Student: The site on ComFB, a competence protein from Bacillales, poses a mixed chemical problem: its largely helical surface sets greasy side chains beside acidic and basic ones. How should a nanobody meet both?

The target sequence: MTEPILVNVTEEIVHGLVRFLLFGPEYQTFCHCEKCEMEIAAYTLNRLPSNYVSTAEAREEVYNKLNNPIYISLLNKEIIRAIYAVGKSQNHS

The starting nanobody: QVQLVESGGALVQPGGSLRLSCAASGRTSGITAMTWYRQAPGKEREWVAYISWSGGSTAYEDSVKGRFTISRDDARNTVYLQMNSLKPEDTAVYYCAADWRDRGGFHRYWGQGTQVTVSS

Predicted structure:
Amino acid sequence: MTEPILVNVTEEIVHGLVRFLLFGPEYQTFCHCEKCEMEIAAYTLNRLPSNYVSTAEAREEVYNKLNNPIYISLLNKEIIRAIYAVGKSQNHS
Amino acid sequence: QVQLVESGGALVQPGGSLRLSCAASGRTSGITAMTWYRQAPGKEREWVAYISWSGGSTAYEDSVKGRFTISRDDARNTVYLQMNSLKPEDTAVYYCAADWRDRGGFHRYWGQGTQVTVSS
Repeated sequence: MTEPILVNVTEEIVHGLVRFLLFGPEYQTFCHCEKCEMEIAAYTLNRLPSNYVSTAEAREEVYNKLNNPIYISLLNKEIIRAIYAVGKSQNHS
Repeated sequence: QVQLVESGGALVQPGGSLRLSCAASGRTSGITAMTWYRQAPGKEREWVAYISWSGGSTAYEDSVKGRFTISRDDARNTVYLQMNSLKPEDTAVYYCAADWRDRGGFHRYWGQGTQVTVSS
């Protein structure tokens, strides 16, 4: 038996990809502060279905299920949209 | 593109303590979570402890709960497993794994493993 958790797998995935993209070569001119990271993540998460799980085993299953080309394409599209939406607000944090 | 190096495995007596480390290097900005696994001889690798990168949530396999503590040091990109009150059934090779994300998909990177032996 494993200790129960409450984790949104989509949130973990989005957090990682936001950081990966912002610290990559294509978005060097965008703000990299923590507030902007969180705004991009929130914008993205509000446009994607959540994936809450209550066990470590279920988390593993969801990660494997979501590691497919259709979901990956959707995720990349939504995060890039969020990066430009937050960047156009002109508010720096 | 992420490399993981575990350390800290040793031979200890029952009731003893160890602290394992897992240092990540390379493109660590894509890490989403880190997990400790263990594998005893002749058994399948099993999940032990987990820590999320987004919120710091932790979880433990029931047999280690209350005895093991996972933690992270963001400045060093390092995860620790503090193991107390060790028992012979904790004997295994301990592996750390990082869930990692790029534009092309999700990846899991593994360290080489570090041996923990608990015996009289």

Tutor: We can compare each design with the template, meaning the best design so far. All structures and binding effects here are computed and await testing at the bench. Numbering is sequential along each chain, with no antibody scheme.

Student: Is the D102G/R103V design going to bind the target worse?

Tutor: No, it is predicted to bind far better, and it becomes the template. In CDR3, G102 gives up most of the aspartate's contact with target F20. V103 loses the arginine's salt bridge to target E26, but lies against both F20 and L21 and keeps the backbone hydrogen bond to N76. Binder R101 also gains a hydrogen bond to the backbone of target I72. This greasy patch may prefer uncharged neighbours, though neither mutation can be credited alone.

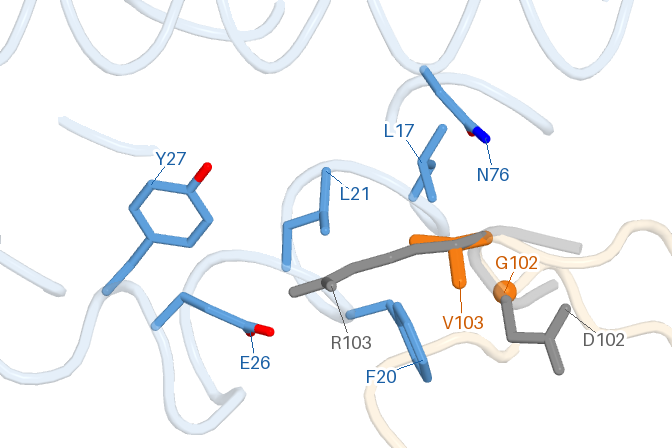
D102G/R103V near target L17, F20, L21, E26 and N76, with old side chains gray, new ones orange and target residues blue. Here and below, any dashes link polar atoms that lie close in one sampled model; the text follows the consensus of the predictions, so the two can differ.

Student: Could A33M/D99G boost the binder's affinity?

Tutor: No, predicted binding falls sharply, and the binder has no reliable placement. A33 in CDR1 only grazes target E12 and R59, while D99 in CDR3 forms a salt bridge with R59. Methionine may crowd that spot and glycine removes the charge, so either could be responsible.

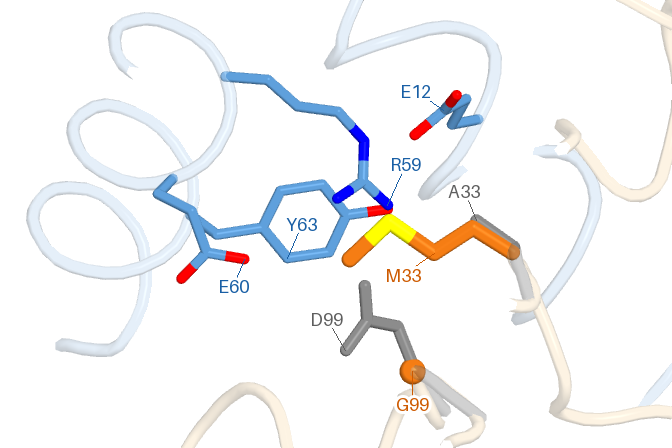
A33M/D99G laid onto the template's pose, near target E12, R59, E60 and Y63.

Student: Does A33W/S57F hold on to the target more tightly?

Tutor: Seemingly not; its modelled grip loosens greatly, leaving the docking uncertain. Binder A33 sits at the edge of target E12 and R59, and S57 in CDR2 brushes target L6 and V7. There may be too little room for one or both aromatic rings.

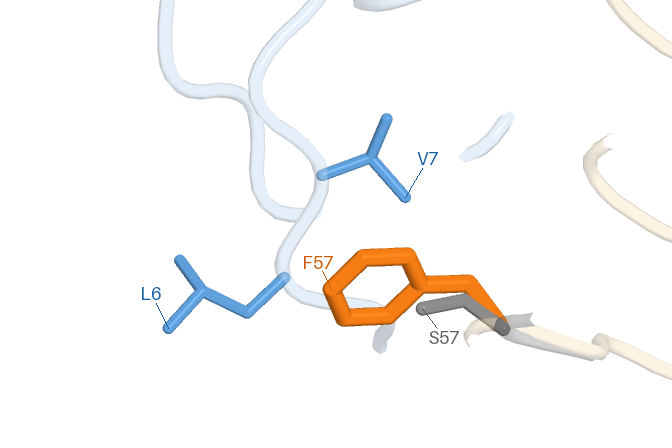
S57F laid onto the template's pose, beside target L6 and V7.

Student: Is R108P favourable or unfavourable for binding?

Tutor: Strongly unfavourable in the prediction, with no dependable bound structure. R108 in CDR3 makes a salt bridge with target E60, despite lying near the positive R59. Proline cannot make that pair and may also distort the loop.

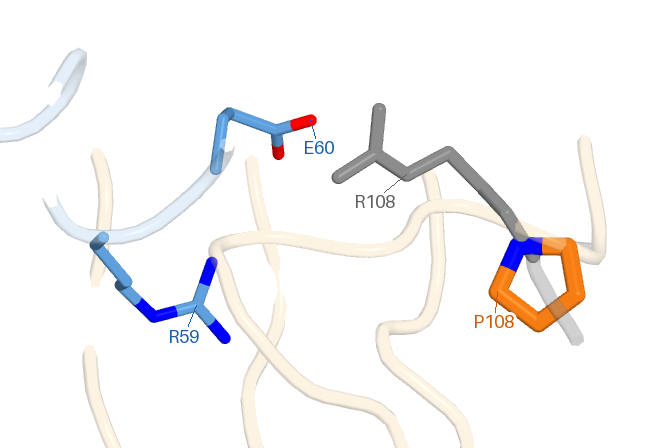
R108P superimposed on the template's pose, with target R59 and E60.

Student: I only have budget for designs that improve binding. Does Y50R/T58I qualify?

Tutor: It doesn't; expected binding drops steeply, and no clear arrangement emerges. In CDR2, Y50 rests on target V7 and R59 and hydrogen-bonds to E12 and R59, whereas T58 only skims target E3 and I5. Arginine would replace that ring with a positive charge near R59, a plausible cost, though isoleucine may contribute.

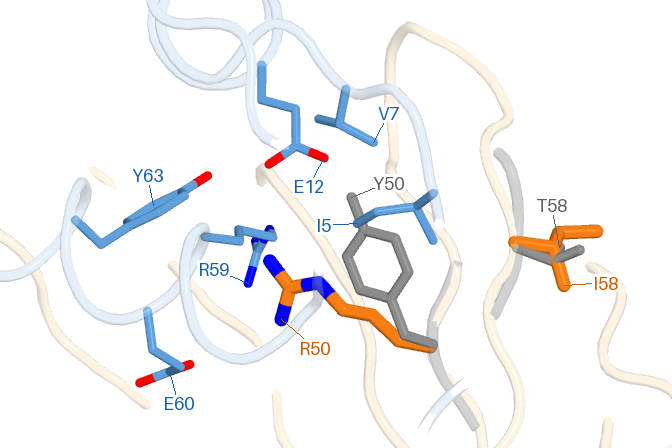
Y50R/T58I laid onto the template's pose, near target I5, V7, E12 and R59.

Student: Will R27Y/R108I bind the target worse?

Tutor: Yes, far worse by prediction, and its position on the target is unresolved. R27 in CDR1 lies against target F20 and hydrogen-bonds to its backbone, while binder R108 pairs with target E60. Both polar links are put at risk together, so their costs cannot be separated.

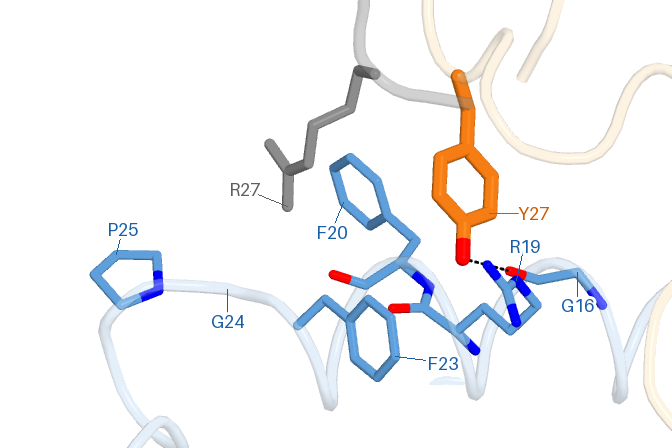
R27Y with target G16, R19, F20 and F23.

Student: Could Y50E strengthen binding?

Tutor: No, it is expected to weaken binding greatly, with no convincing complex. Glutamate lacks the ring that covers target V7 and R59. It might attract R59, but it would also face the acidic E12. This single mutation suggests that a neutral, hydrogen-bonding aromatic suits the spot between those opposite charges.

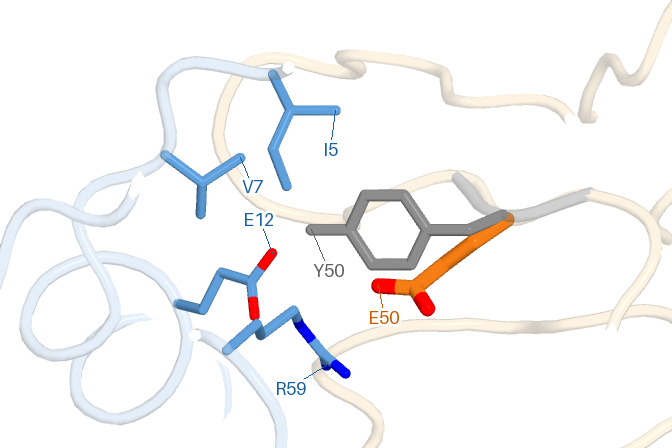
Y50E superimposed on the template's pose, with target I5, V7, E12 and R59.

Student: Does S52G hold the target more tightly?

Tutor: Seemingly not; its predicted grip loosens. S52 in CDR2 touches target E12 and hydrogen-bonds to it, whereas glycine hardly reaches it. The small hydroxyl appears to be a useful partner for that carboxylate.

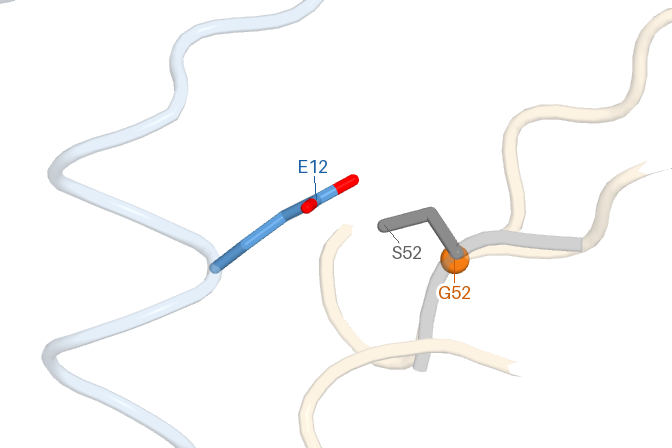
S52G beside target E12.

Student: Tell me whether V103P is favourable or unfavourable.

Tutor: Very unfavourable, as modelled. Proline keeps the backbone hydrogen bond to target N76, but shifts this CDR3 position's packing from target F20 and L21 to L17 and F20. Binder R101 also loses its hydrogen bonds to target I72 and N76. The rigid ring probably reshapes the loop, so being nonpolar seems insufficient here.

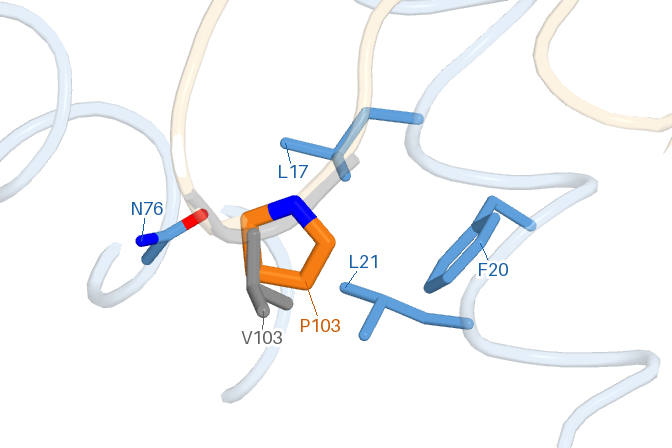
V103P among target L17, F20, L21 and N76.

Student: If I can only pay for improved binding, does S29A qualify?

Tutor: It qualifies; predicted binding goes up, and A29 joins the template. Both serine and alanine at this CDR1 position sit against target R19 and F23, so the contacts don't explain the gain. Perhaps a methyl group is easier to bury there than a hydroxyl.

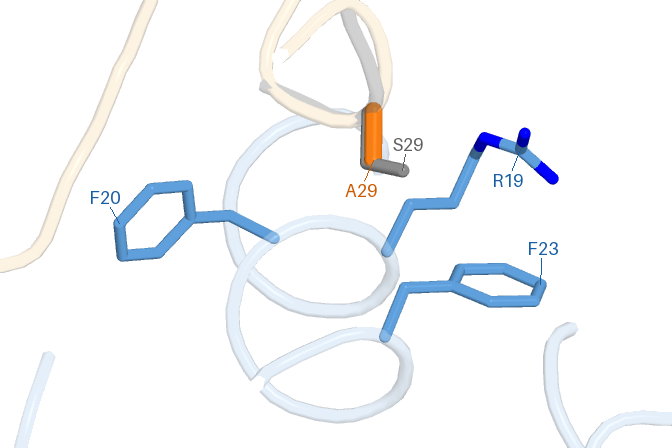
S29A beside target R19, F20 and F23.

Student: Is A59K/W100Y going to bind worse?

Tutor: Yes, the prediction is much worse. In CDR2, K59 leans on target I5, which alanine scarcely reaches. In CDR3, Y100 meets target F20 as tryptophan does. Elsewhere, binder S52 loses its packing and hydrogen bond with target E12, and binder R101 its bond to the backbone of target I72. That suggests a wider shift in fit, which either mutation could cause.

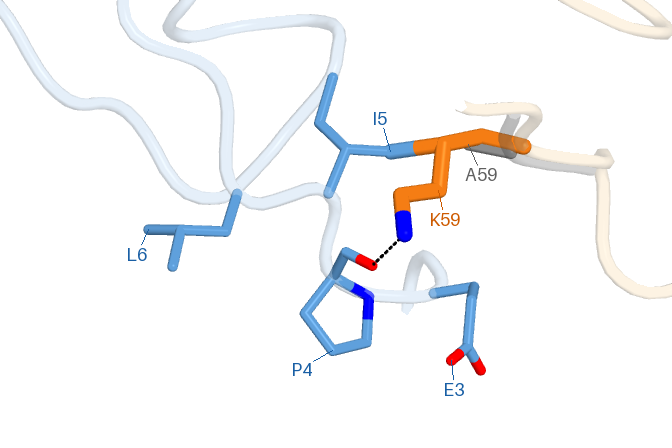
A59K alongside target E3, P4, I5 and L6.

Student: Could T32W boost affinity for the target?

Tutor: No, computed binding falls a long way, and the bound orientation is uncertain. T32 in CDR1 fits against target E12 and hydrogen-bonds to Y63. Tryptophan removes the hydroxyl and is probably too large for the space.

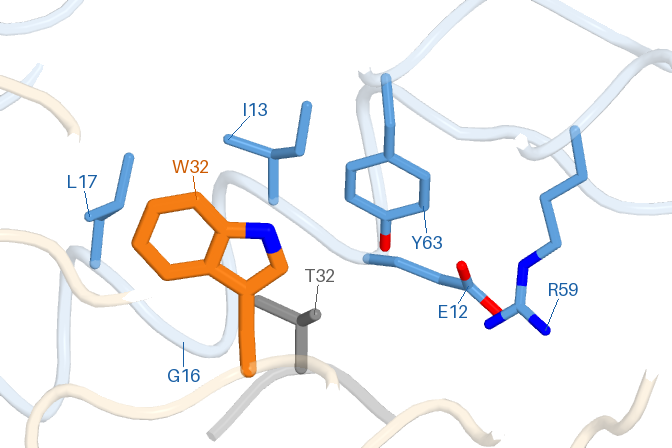
T32W among target E12, I13, G16, L17, R59 and Y63.

Student: Does R108N grip the target more firmly?

Tutor: Seemingly not; its predicted hold is far weaker, without a trustworthy placement. Asparagine is polar, but short and neutral, so it cannot replace the salt bridge to target E60. Losing that pair is a likely common cost of asparagine, proline and isoleucine here.

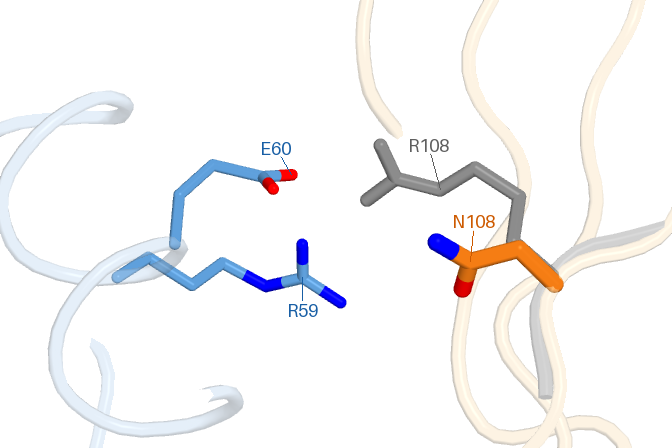
R108N laid onto the template's pose, with target R59 and E60.

Student: Would you call G105H/F106Y favourable or unfavourable?

Tutor: Markedly unfavourable in the model. In CDR3, G105 lightly brushes target N67 and I72, and histidine finds no stable partner. F106 nestles among target I13, Y63, L66 and N67; tyrosine keeps only Y63 and N67 and loses the backbone hydrogen bond to N67. Binder T32 and D99 gain packing against target Y63, but binder R27 and R101 lose contacts. The added hydroxyl may suit this greasy pocket poorly, or the loop may need glycine's flexibility.

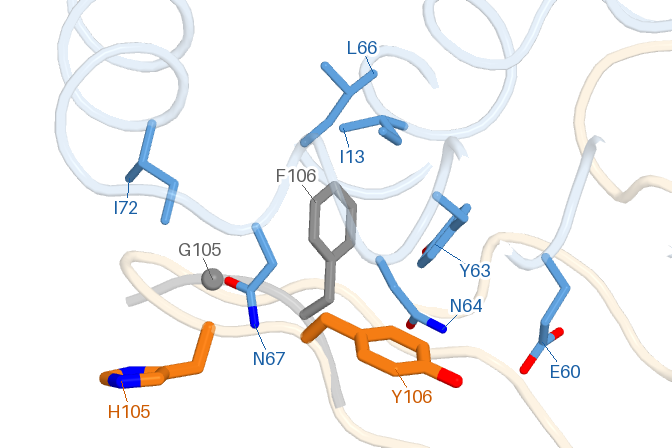
G105H/F106Y near target I13, Y63, L66, N67 and I72.

Student: Does R101V earn a place in a budget reserved for better binders?

Tutor: It does; expected binding rises, and this design becomes the template. R101 in CDR3 lies along target I13, L17 and I72, hydrogen-bonding to N76 and the I72 backbone. Valine gives up those bonds and settles against target G16 and L17, while binder F106 gains contact with target Y71 and I72. A compact side chain may let the loop pack better. It also suggests that lost R101 bonds alone need not explain the earlier setbacks.

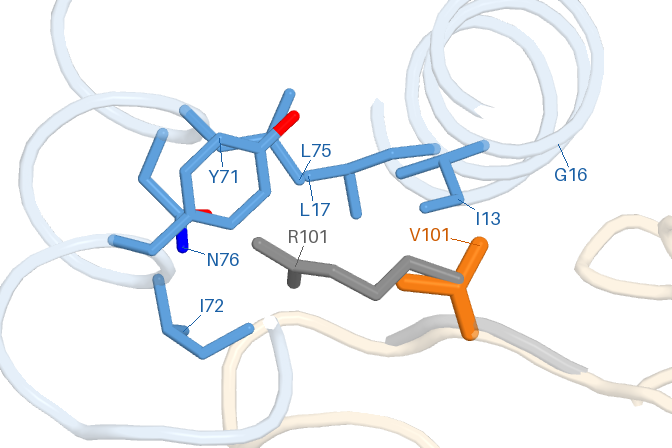
R101V among target I13, G16, L17, Y71, I72 and N76.

Student: Is S54R going to bind the target worse?

Tutor: Yes, it is predicted to be worse, so serine stays. S54 in CDR2 rests against target E11 and H15. Arginine keeps H15 and adds salt bridges to target E34 and E37, but loses E11 and approaches the positive R19. Repulsion and the cost of ordering a long side chain may outweigh the new pairs.

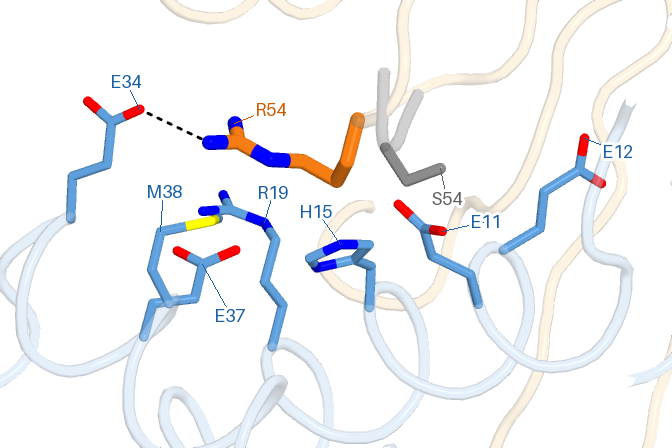
S54R near target E11, H15, R19, E34 and E37.

Student: Which design is best overall?

Tutor: The one carrying S29A/R101V/D102G/R103V. It is predicted to bind far better than the start, with a confidently modelled interface.

Its sequence: QVQLVESGGALVQPGGSLRLSCAASGRTAGITAMTWYRQAPGKEREWVAYISWSGGSTAYEDSVKGRFTISRDDARNTVYLQMNSLKPEDTAVYYCAADWVGVGGFHRYWGQGTQVTVSS

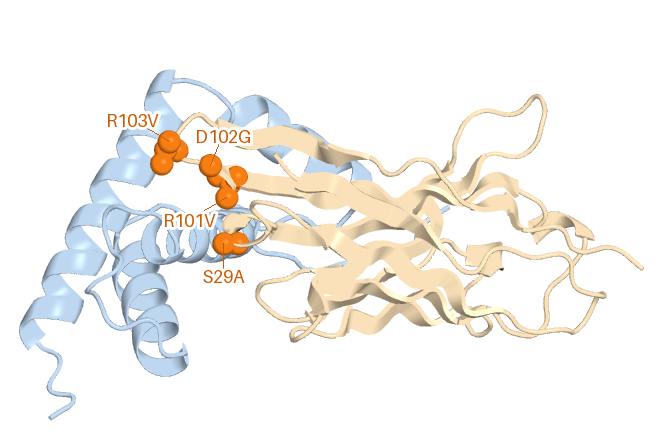
The whole final complex, with the target pale blue, the binder pale orange and side chains that differ from the start as orange spheres.

Student: What does this target want from a binder?

Tutor: The predictions favour a largely nonpolar stretch of CDR3 against the greasy helical surface. Compact V101 meets target G16 and L17, V103 meets target F20 and L21, and G102 links the two valines. Binder W100 also covers F20, while F106 fills the pocket around target I13, Y63, L66, Y71 and I72. In CDR1, alanine is preferred to serine at position 29.

At the charged patch, they favour keeping specific polar partners: binder Y50 and S52 offer hydroxyls to target E12, T32 bonds to target Y63, and R108 pairs with target E60. Binder D99 pairs with target R59, though its contribution is not isolated.

They argue against bulk at binder position 32 and possibly 33, charge at 50, proline at 103, and removing the arginine at 108. Extra salt bridges are no guarantee of better predicted binding, as arginine at 54 shows.